# Mutating a nanobody against a fig TF-B3 domain-containing protein

The target is a TF-B3 domain-containing protein from the fig, Ficus carica; the sequence here may represent just one domain of it.

Target sequence: MEFLQKKLKKTDITEKLTVPSEWLGDILPYPPRNHDEVRFEVSLISLNDKSTIKSYPFVLSTRPIGFLKPVLQSKGWLAFVRETGLGIGDTIHIRKDGNGQIQVGIEYDFARRMTTY

The site combines helical residues (Arg82 to Thr84, Phe110, Arg113, Met114), strand residues (including Ile53, Lys54, Ile106 and Glu107) and loops (Ser46 to Asn48, Gly85, Tyr108, Tyr117). The binder is a 116-residue nanobody, numbered sequentially rather than by an antibody scheme.

Starting nanobody: QVQLVESGGGLVQPRGSLRLSCAASGFTGIILFASWYRQAPGKEREMVSTIFLLNDRTNYSDSVKGRFTISRDNAKNTVYLHMNSLKPEDTAVYYCNAQYLGQRPWGQGTQVTVSS

Modelled complex:
Amino acid sequence: MEFLQKKLKKTDITEKLTVPSEWLGDILPYPPRNHDEVRFEVSLISLNDKSTIKSYPFVLSTRPIGFLKPVLQSKGWLAFVRETGLGIGDTIHIRKDGNGQIQVGIEYDFARRMTTY
Amino acid sequence: QVQLVESGGGLVQPRGSLRLSCAASGFTGIILFASWYRQAPGKEREMVSTIFLLNDRTNYSDSVKGRFTISRDNAKNTVYLHMNSLKPEDTAVYYCNAQYLGQRPWGQGTQVTVSS
Repeated sequence: MEFLQKKLKKTDITEKLTVPSEWLGDILPYPPRNHDEVRFEVSLISLNDKSTIKSYPFVLSTRPIGFLKPVLQSKGWLAFVRETGLGIGDTIHIRKDGNGQIQVGIEYDFARRMTTY
Repeated sequence: QVQLVESGGGLVQPRGSLRLSCAASGFTGIILFASWYRQAPGKEREMVSTIFLLNDRTNYSDSVKGRFTISRDNAKNTVYLHMNSLKPEDTAVYYCNAQYLGQRPWGQGTQVTVSS
């Protein structure tokens, strides 16, 4: 299955990940019936060989008020951001593999690193 | 905690070559990306090269493209900067920096001096 991707914005790095709607169902689980949260595991992988580096627990929240986008809750997501050094302009790539494993890859933005230090 | 140690600096003639090494000490994990920076006297520290190990990308500043090559030895958990066609303006202290899970350590630096 092909990866979907999102280029990270400031609020994604500082608050919580706003989830593109097309990720739900095919890649990320919907919350169970009568619930607005679901817990799942995501594997950080190398995009080179798809090998797993580490798994992370995330919580996806839907908001019952109409147009609000789902999010990955701050606690799990920001821990992942800190551990991986993700920043504004970096891109995450996500898919579900043939075994149902949810995988995330990282494409770091070189221009951001050029102006640091 | 991971600590980085640079080595391989020294005095070299123009058009000469050097290989810098950046080795981890202590607990070692997987490097997600690593960069070489340099700082000449009276100048700001500047990025020289970065290797992104999660997608096999390498990038270089314009001043070193075609002359420098960044690489990694997975077995030794070491990052290298191969410097060829060295010029006096390459004279600087060279620092490595690497992103591991949960840490982004700096090395102490290694001096490279290019003089005729």

All structures and binding changes here come from computation, not experiment. Each mutant is built on and compared with the template, the best nanobody so far.

## 1. N55F and G102N

With N55F and G102N, the nanobody is predicted to bind far more weakly. In the template, CDR2's Asn55 rests against target Leu47, and CDR3's Gly102 makes a backbone-to-backbone hydrogen bond with target Glu83. The mutant has no reliable pose, so either larger side chain could be responsible.

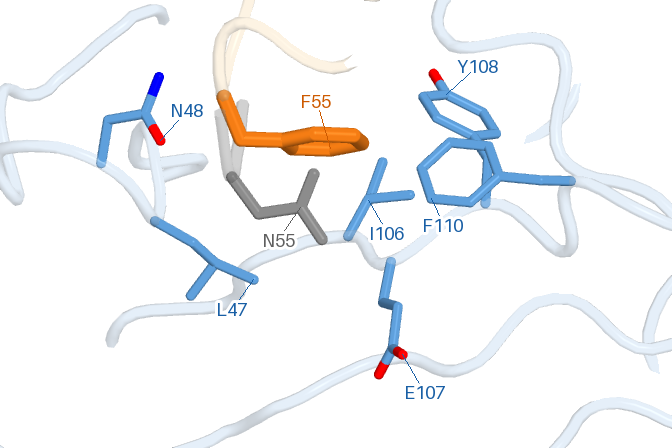
N55F with target Leu47, Asn48 and Glu107; in the close-ups, old side chains are gray, new ones orange and target residues blue. The close-ups each come from a single predicted structure, whose polar contacts are dashed; some don't hold up in repeat predictions, and the text doesn't count them.

## 2. F52Y and D56Y

Two CDR2 tyrosines, F52Y and D56Y, give much weaker predicted binding. Phe52 lies against target Tyr108 and Phe110, while Tyr52 keeps only Tyr108. Asp56 hydrogen-bonds to target Asn48, but Tyr56 finds no lasting partner. The binder's Phe33 also loses target Arg113, so the damage spans several patches.

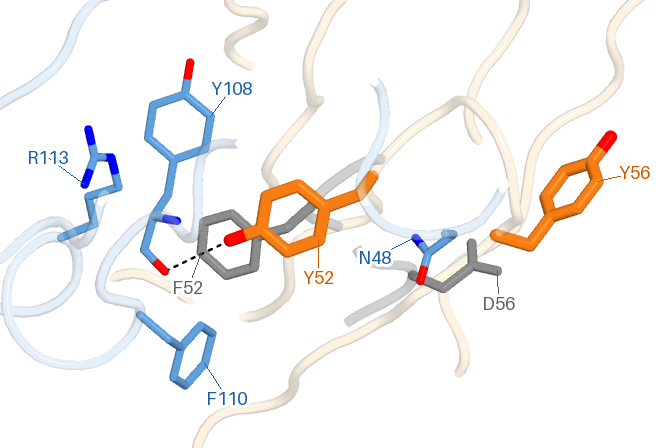
F52Y and D56Y with target Asn48, Tyr108, Phe110 and Arg113.

## 3. F33T and F52I

The F33T and F52I mutant is expected to bind far more weakly. Both template rings meet target Tyr108, with CDR1's Phe33 also reaching Arg113 and Phe52 reaching Phe110. No dependable pose emerges, perhaps because smaller, branched side chains cannot replace those broad faces.

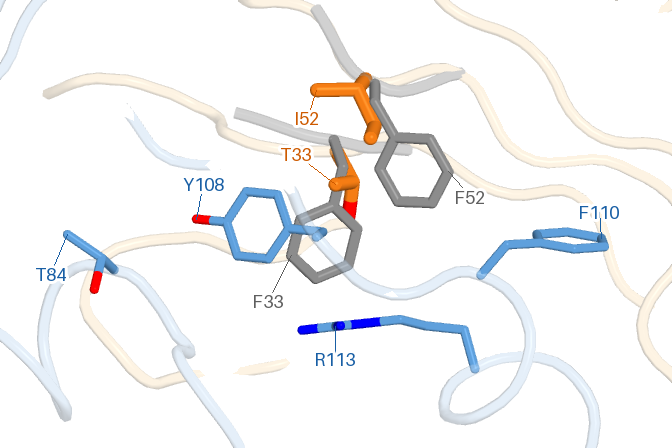
F33T and F52I, overlaid on the template's pose, with target Thr84, Tyr108, Phe110 and Arg113.

## 4. L32Q and N59L

Combining L32Q and N59L weakens predicted binding sharply. Leu32 in CDR1 sits against target Thr84 and Tyr108, and Asn59 in CDR2 against target Phe110. The mutant's placement is uncertain. A polar amide may suit the Tyr108 patch less than leucine, but neither mutation is isolated.

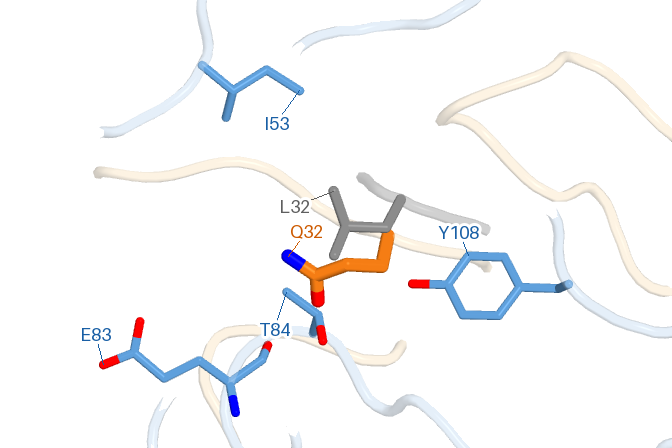
L32Q with target Ile53, Glu83, Thr84 and Tyr108.

## 5. Q99R

Q99R alone is predicted to bind much more weakly. Gln99 in CDR3 hydrogen-bonds to the backbone of target Glu83 and lies against Thr84 and Gly85. With arginine, the complex cannot be modelled confidently. Despite the acidic Glu83 nearby, the longer, charged side chain may not fit.

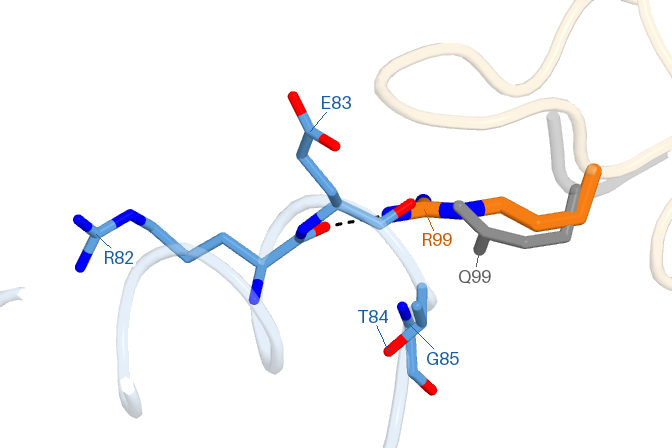
Q99R with target Arg82, Glu83, Thr84 and Gly85.

## 6. I30F and L101Y

For I30F with L101Y, computed binding is far weaker. Ile30 in CDR1 touches target Ile53, and Leu101 in CDR3 touches target Lys54 and Glu83. The mutant lacks a trustworthy pose; one or both rings may be too bulky for these aliphatic positions.

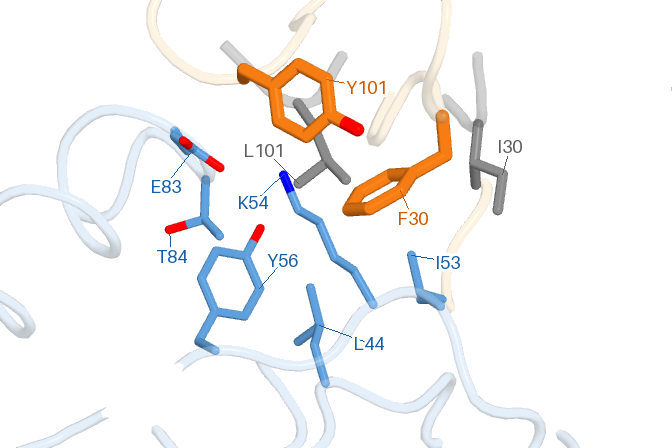
I30F and L101Y with target Leu44, Ile53, Lys54, Tyr56, Glu83 and Thr84.

## 7. D56N and R57K

With D56N and R57K in CDR2, the nanobody is predicted to bind more tightly. Asn56 still leans on target Asn48 and bonds to it through its backbone, though Asp56's side-chain hydrogen bond is gone. Lys57, like Arg57, only grazes target Glu107. These contacts do not explain the gain, and neither mutation can be credited alone. Both enter the template.

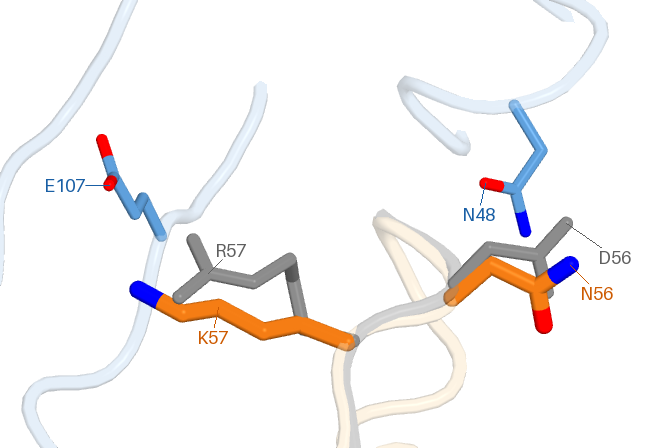
D56N and R57K with target Asn48 and Glu107.

## 8. Q99L

Q99L leaves predicted binding much weaker. In this template, Gln99 lies against target Thr84 and Gly85 without its earlier hydrogen bond, and leucine yields no reliable pose. Since arginine also fares poorly, the site may prefer a slender, neutral, polar side chain.

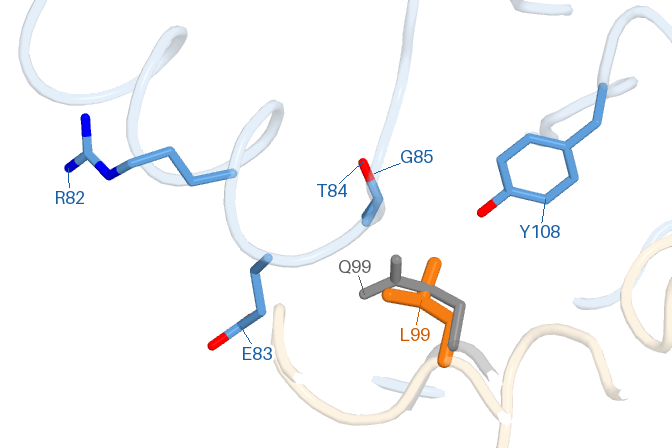
Q99L with target Arg82, Glu83, Thr84, Gly85 and Tyr108.

## 9. F52Y

On its own, F52Y is expected to bind far more weakly. Phe52 now nestles among target Tyr108, Phe110 and Arg113, whereas the mutant cannot be placed with confidence. Tyrosine adds only a hydroxyl, suggesting that the ring's tip has no room or no polar partner. This mutation could account for mutant 2's decline.

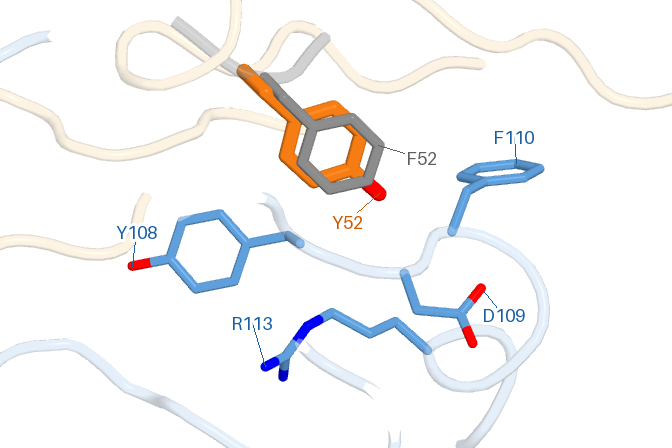
F52Y with target Tyr108, Asp109, Phe110 and Arg113.

## 10. F33Y and L54F

Together, F33Y and L54F cause a large drop in predicted binding. Phe33 contacts target Tyr108 and Arg113. CDR2's Leu54 touches target Ser46 and Ile106 while its backbone bonds to those of Leu47 and Asn48. No convincing pose remains, and extra bulk at either position might be the cause.

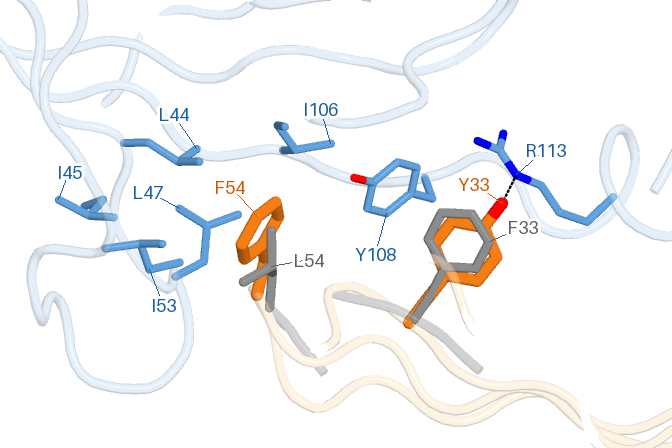
F33Y and L54F with target Leu44, Leu47, Ile106, Tyr108 and Arg113.

## 11. F33I

The F33I mutant is predicted to bind more weakly. Isoleucine keeps the contacts with target Tyr108 and Arg113, but may cover them less well than a flat ring. Elsewhere, binder Arg45 reaches target Tyr117 and binder Leu54 gains a backbone bond to target Ser46. Binder Arg104, however, nears the similarly charged target Arg112.

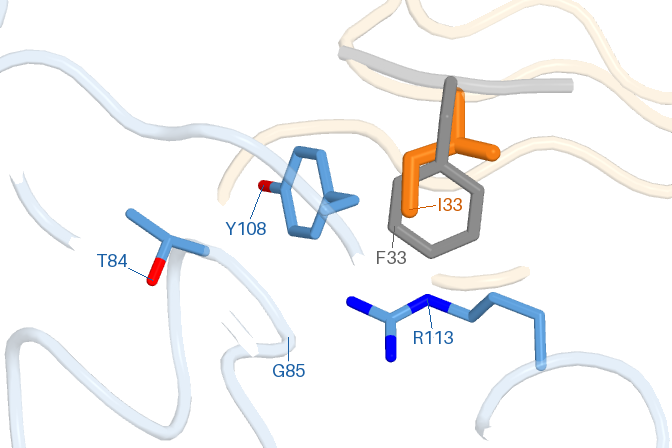
F33I with target Thr84, Gly85, Tyr108 and Arg113.

## 12. Q99R

Q99R, on the template carrying Asn56 and Lys57, is predicted to bind far more weakly. Gln99's fit against target Thr84 and Gly85 gives way to an uncertain pose, as in mutant 5.

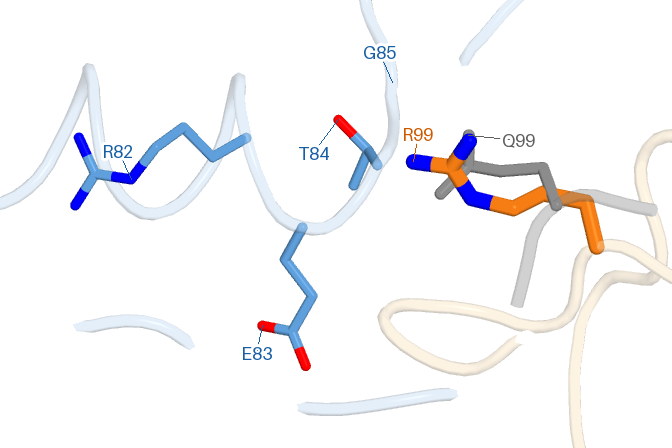
Q99R with target Arg82, Glu83, Thr84 and Gly85.

## 13. N55T

With N55T, predicted binding becomes tighter. Threonine keeps Asn55's contact with target Leu47 and adds Glu107; its methyl and hydroxyl may suit this partly greasy, partly charged spot. The gain comes even though binder Leu53 and Asn56 lose their backbone bonds to target Asn48 and binder Leu54 leaves target Ile106. Thr55 joins the template.

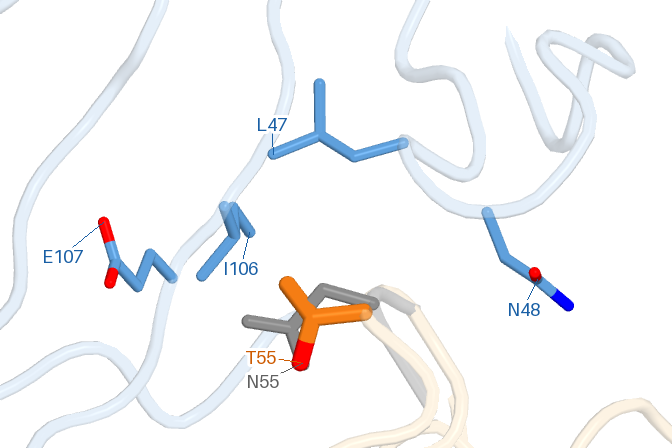
N55T with target Leu47, Asn48, Ile106 and Glu107.

## 14. Q99R

Placed on the Thr55 template, Q99R gives much weaker computed binding. Here the arginine can be positioned, but it merely skims target Arg82 through Gly85, where glutamine rests against Thr84 and Gly85. This supports a poor fit, with no salt bridge to Glu83 in compensation.

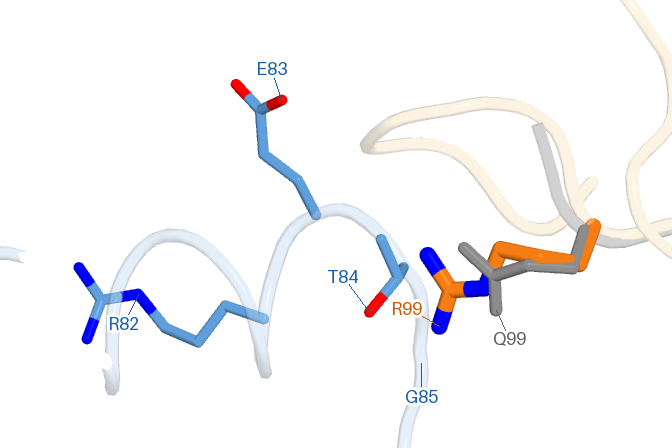
Q99R with target Arg82, Glu83, Thr84 and Gly85.

## 15. F33W

The nanobody with F33W is expected to bind more weakly. Tryptophan retains target Tyr108 and Arg113, and binder Arg45 gains a hydrogen bond to target Tyr117, but binder Met47 loses target Arg113. With isoleucine also falling short, phenylalanine's size and shape seem the closest match.

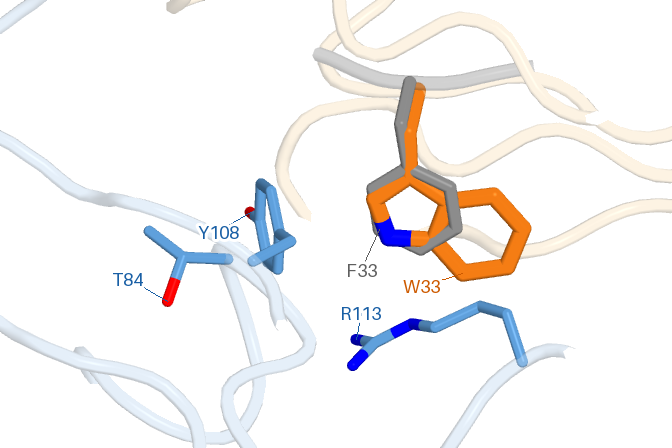
F33W with target Thr84, Tyr108 and Arg113.

## 16. L54S and G102N

Pairing L54S with G102N makes predicted binding far weaker. Ser54 preserves the backbone pairing with target Leu47 and Asn48, and replaces leucine's packing against Ser46 with hydrogen bonds to Ser46 and Ile106. Asn102 keeps glycine's backbone bond to target Glu83 and adds packing there. The contacts do not explain the decline; lost hydrophobic surface or strain from replacing glycine could contribute.

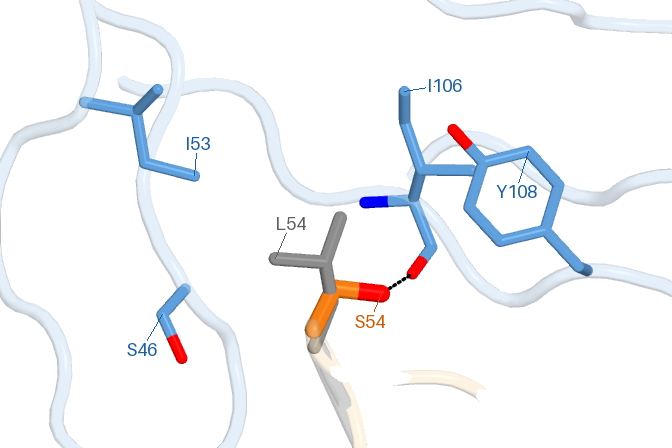
L54S with target Ser46, Ile53, Ile106 and Tyr108.

## 17. R104N

The R104N mutant is predicted to bind more tightly. CDR3's Arg104 touches target Tyr117 but sits close to target Arg113, another positive charge. Asn104 makes no persistent contact, so relief of repulsion probably outweighs the lost packing. Binder Leu54 also gains a backbone bond to target Ser46. Asn104 is carried into the template.

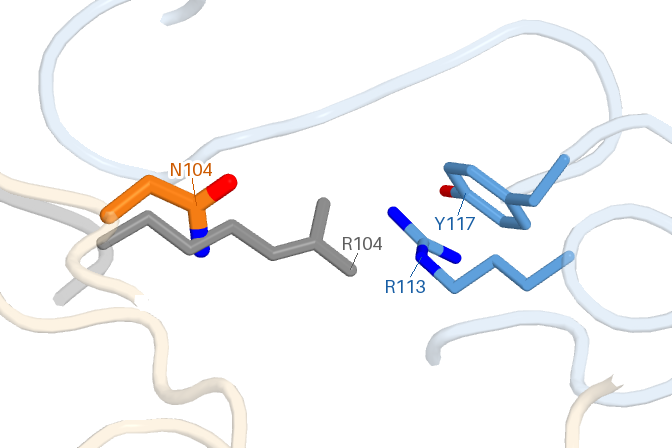
R104N with target Arg113 and Tyr117.

## 18. L32K and F33N

L32K and F33N together are expected to bind much more weakly. They replace the hydrophobic CDR1 pair covering target Thr84, Tyr108 and Arg113, and no reliable pose results. Burying charged or polar groups against Tyr108 is plausibly costly, though the two effects cannot be separated.

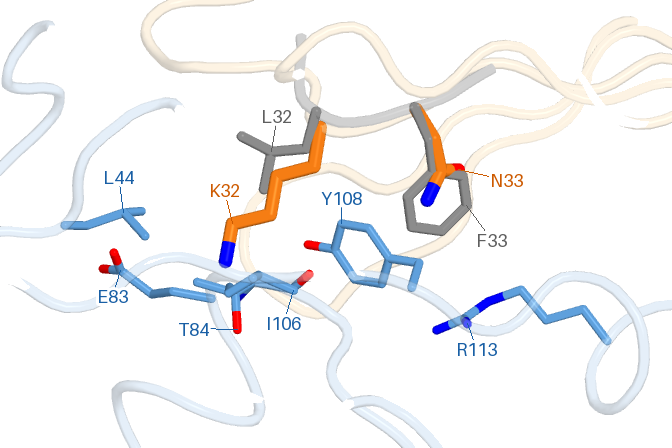
L32K and F33N, overlaid on the template's pose, with target Thr84, Tyr108 and Arg113.

## 19. K57S

K57S is predicted to bind about as tightly as the template. Lys57 now forms a salt bridge with target Glu107, while serine has no stable contact. The bridge apparently adds little, as is common for charge pairs exposed to water. The template keeps Lys57.

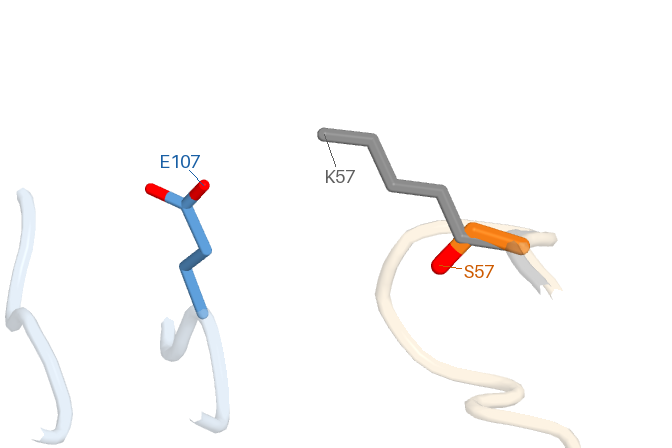
K57S with target Glu107.

## What this target wants

The best design is mutant 17, carrying N55T, D56N, R57K and R104N. It has a confidently modelled interface and is predicted to bind far more tightly than the starting nanobody.

Final nanobody: QVQLVESGGGLVQPRGSLRLSCAASGFTGIILFASWYRQAPGKEREMVSTIFLLTNKTNYSDSVKGRFTISRDNAKNTVYLHMNSLKPEDTAVYYCNAQYLGQNPWGQGTQVTVSS

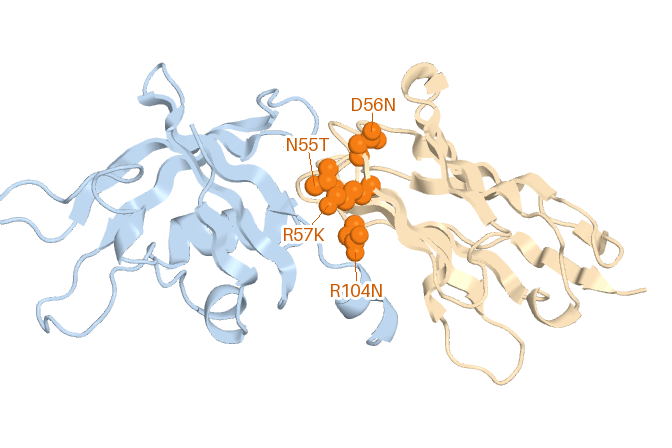
The final complex, with the target pale blue, the nanobody pale orange and side chains that differ from the start as orange spheres.

The predictions favor a hydrophobic core around target Tyr108, Phe110 and Arg113, built from the binder's Leu32, Phe33, Met47 and Phe52. Phenylalanine is preferred to isoleucine or tryptophan at 33, and to tyrosine at 52. Binder position 99 favors glutamine over arginine or leucine against target Thr84 and Gly85.

On either side, binder Leu54 pairs its backbone with target Leu47 and Asn48, and binder Gly102 with target Glu83. Keeping these, along with the binder's Ile30, Leu32, Asn59 and Leu101, is the cautious choice, although their replacements appear only in double mutants.

The predicted gains lie around this core: threonine at binder position 55 between target Leu47 and Glu107, Asn56 together with Lys57, and neutral asparagine at 104. The salt bridge from position 57 appears optional. The models argue against reshaping the central phenylalanines or placing a positive charge at 104, beside target Arg113.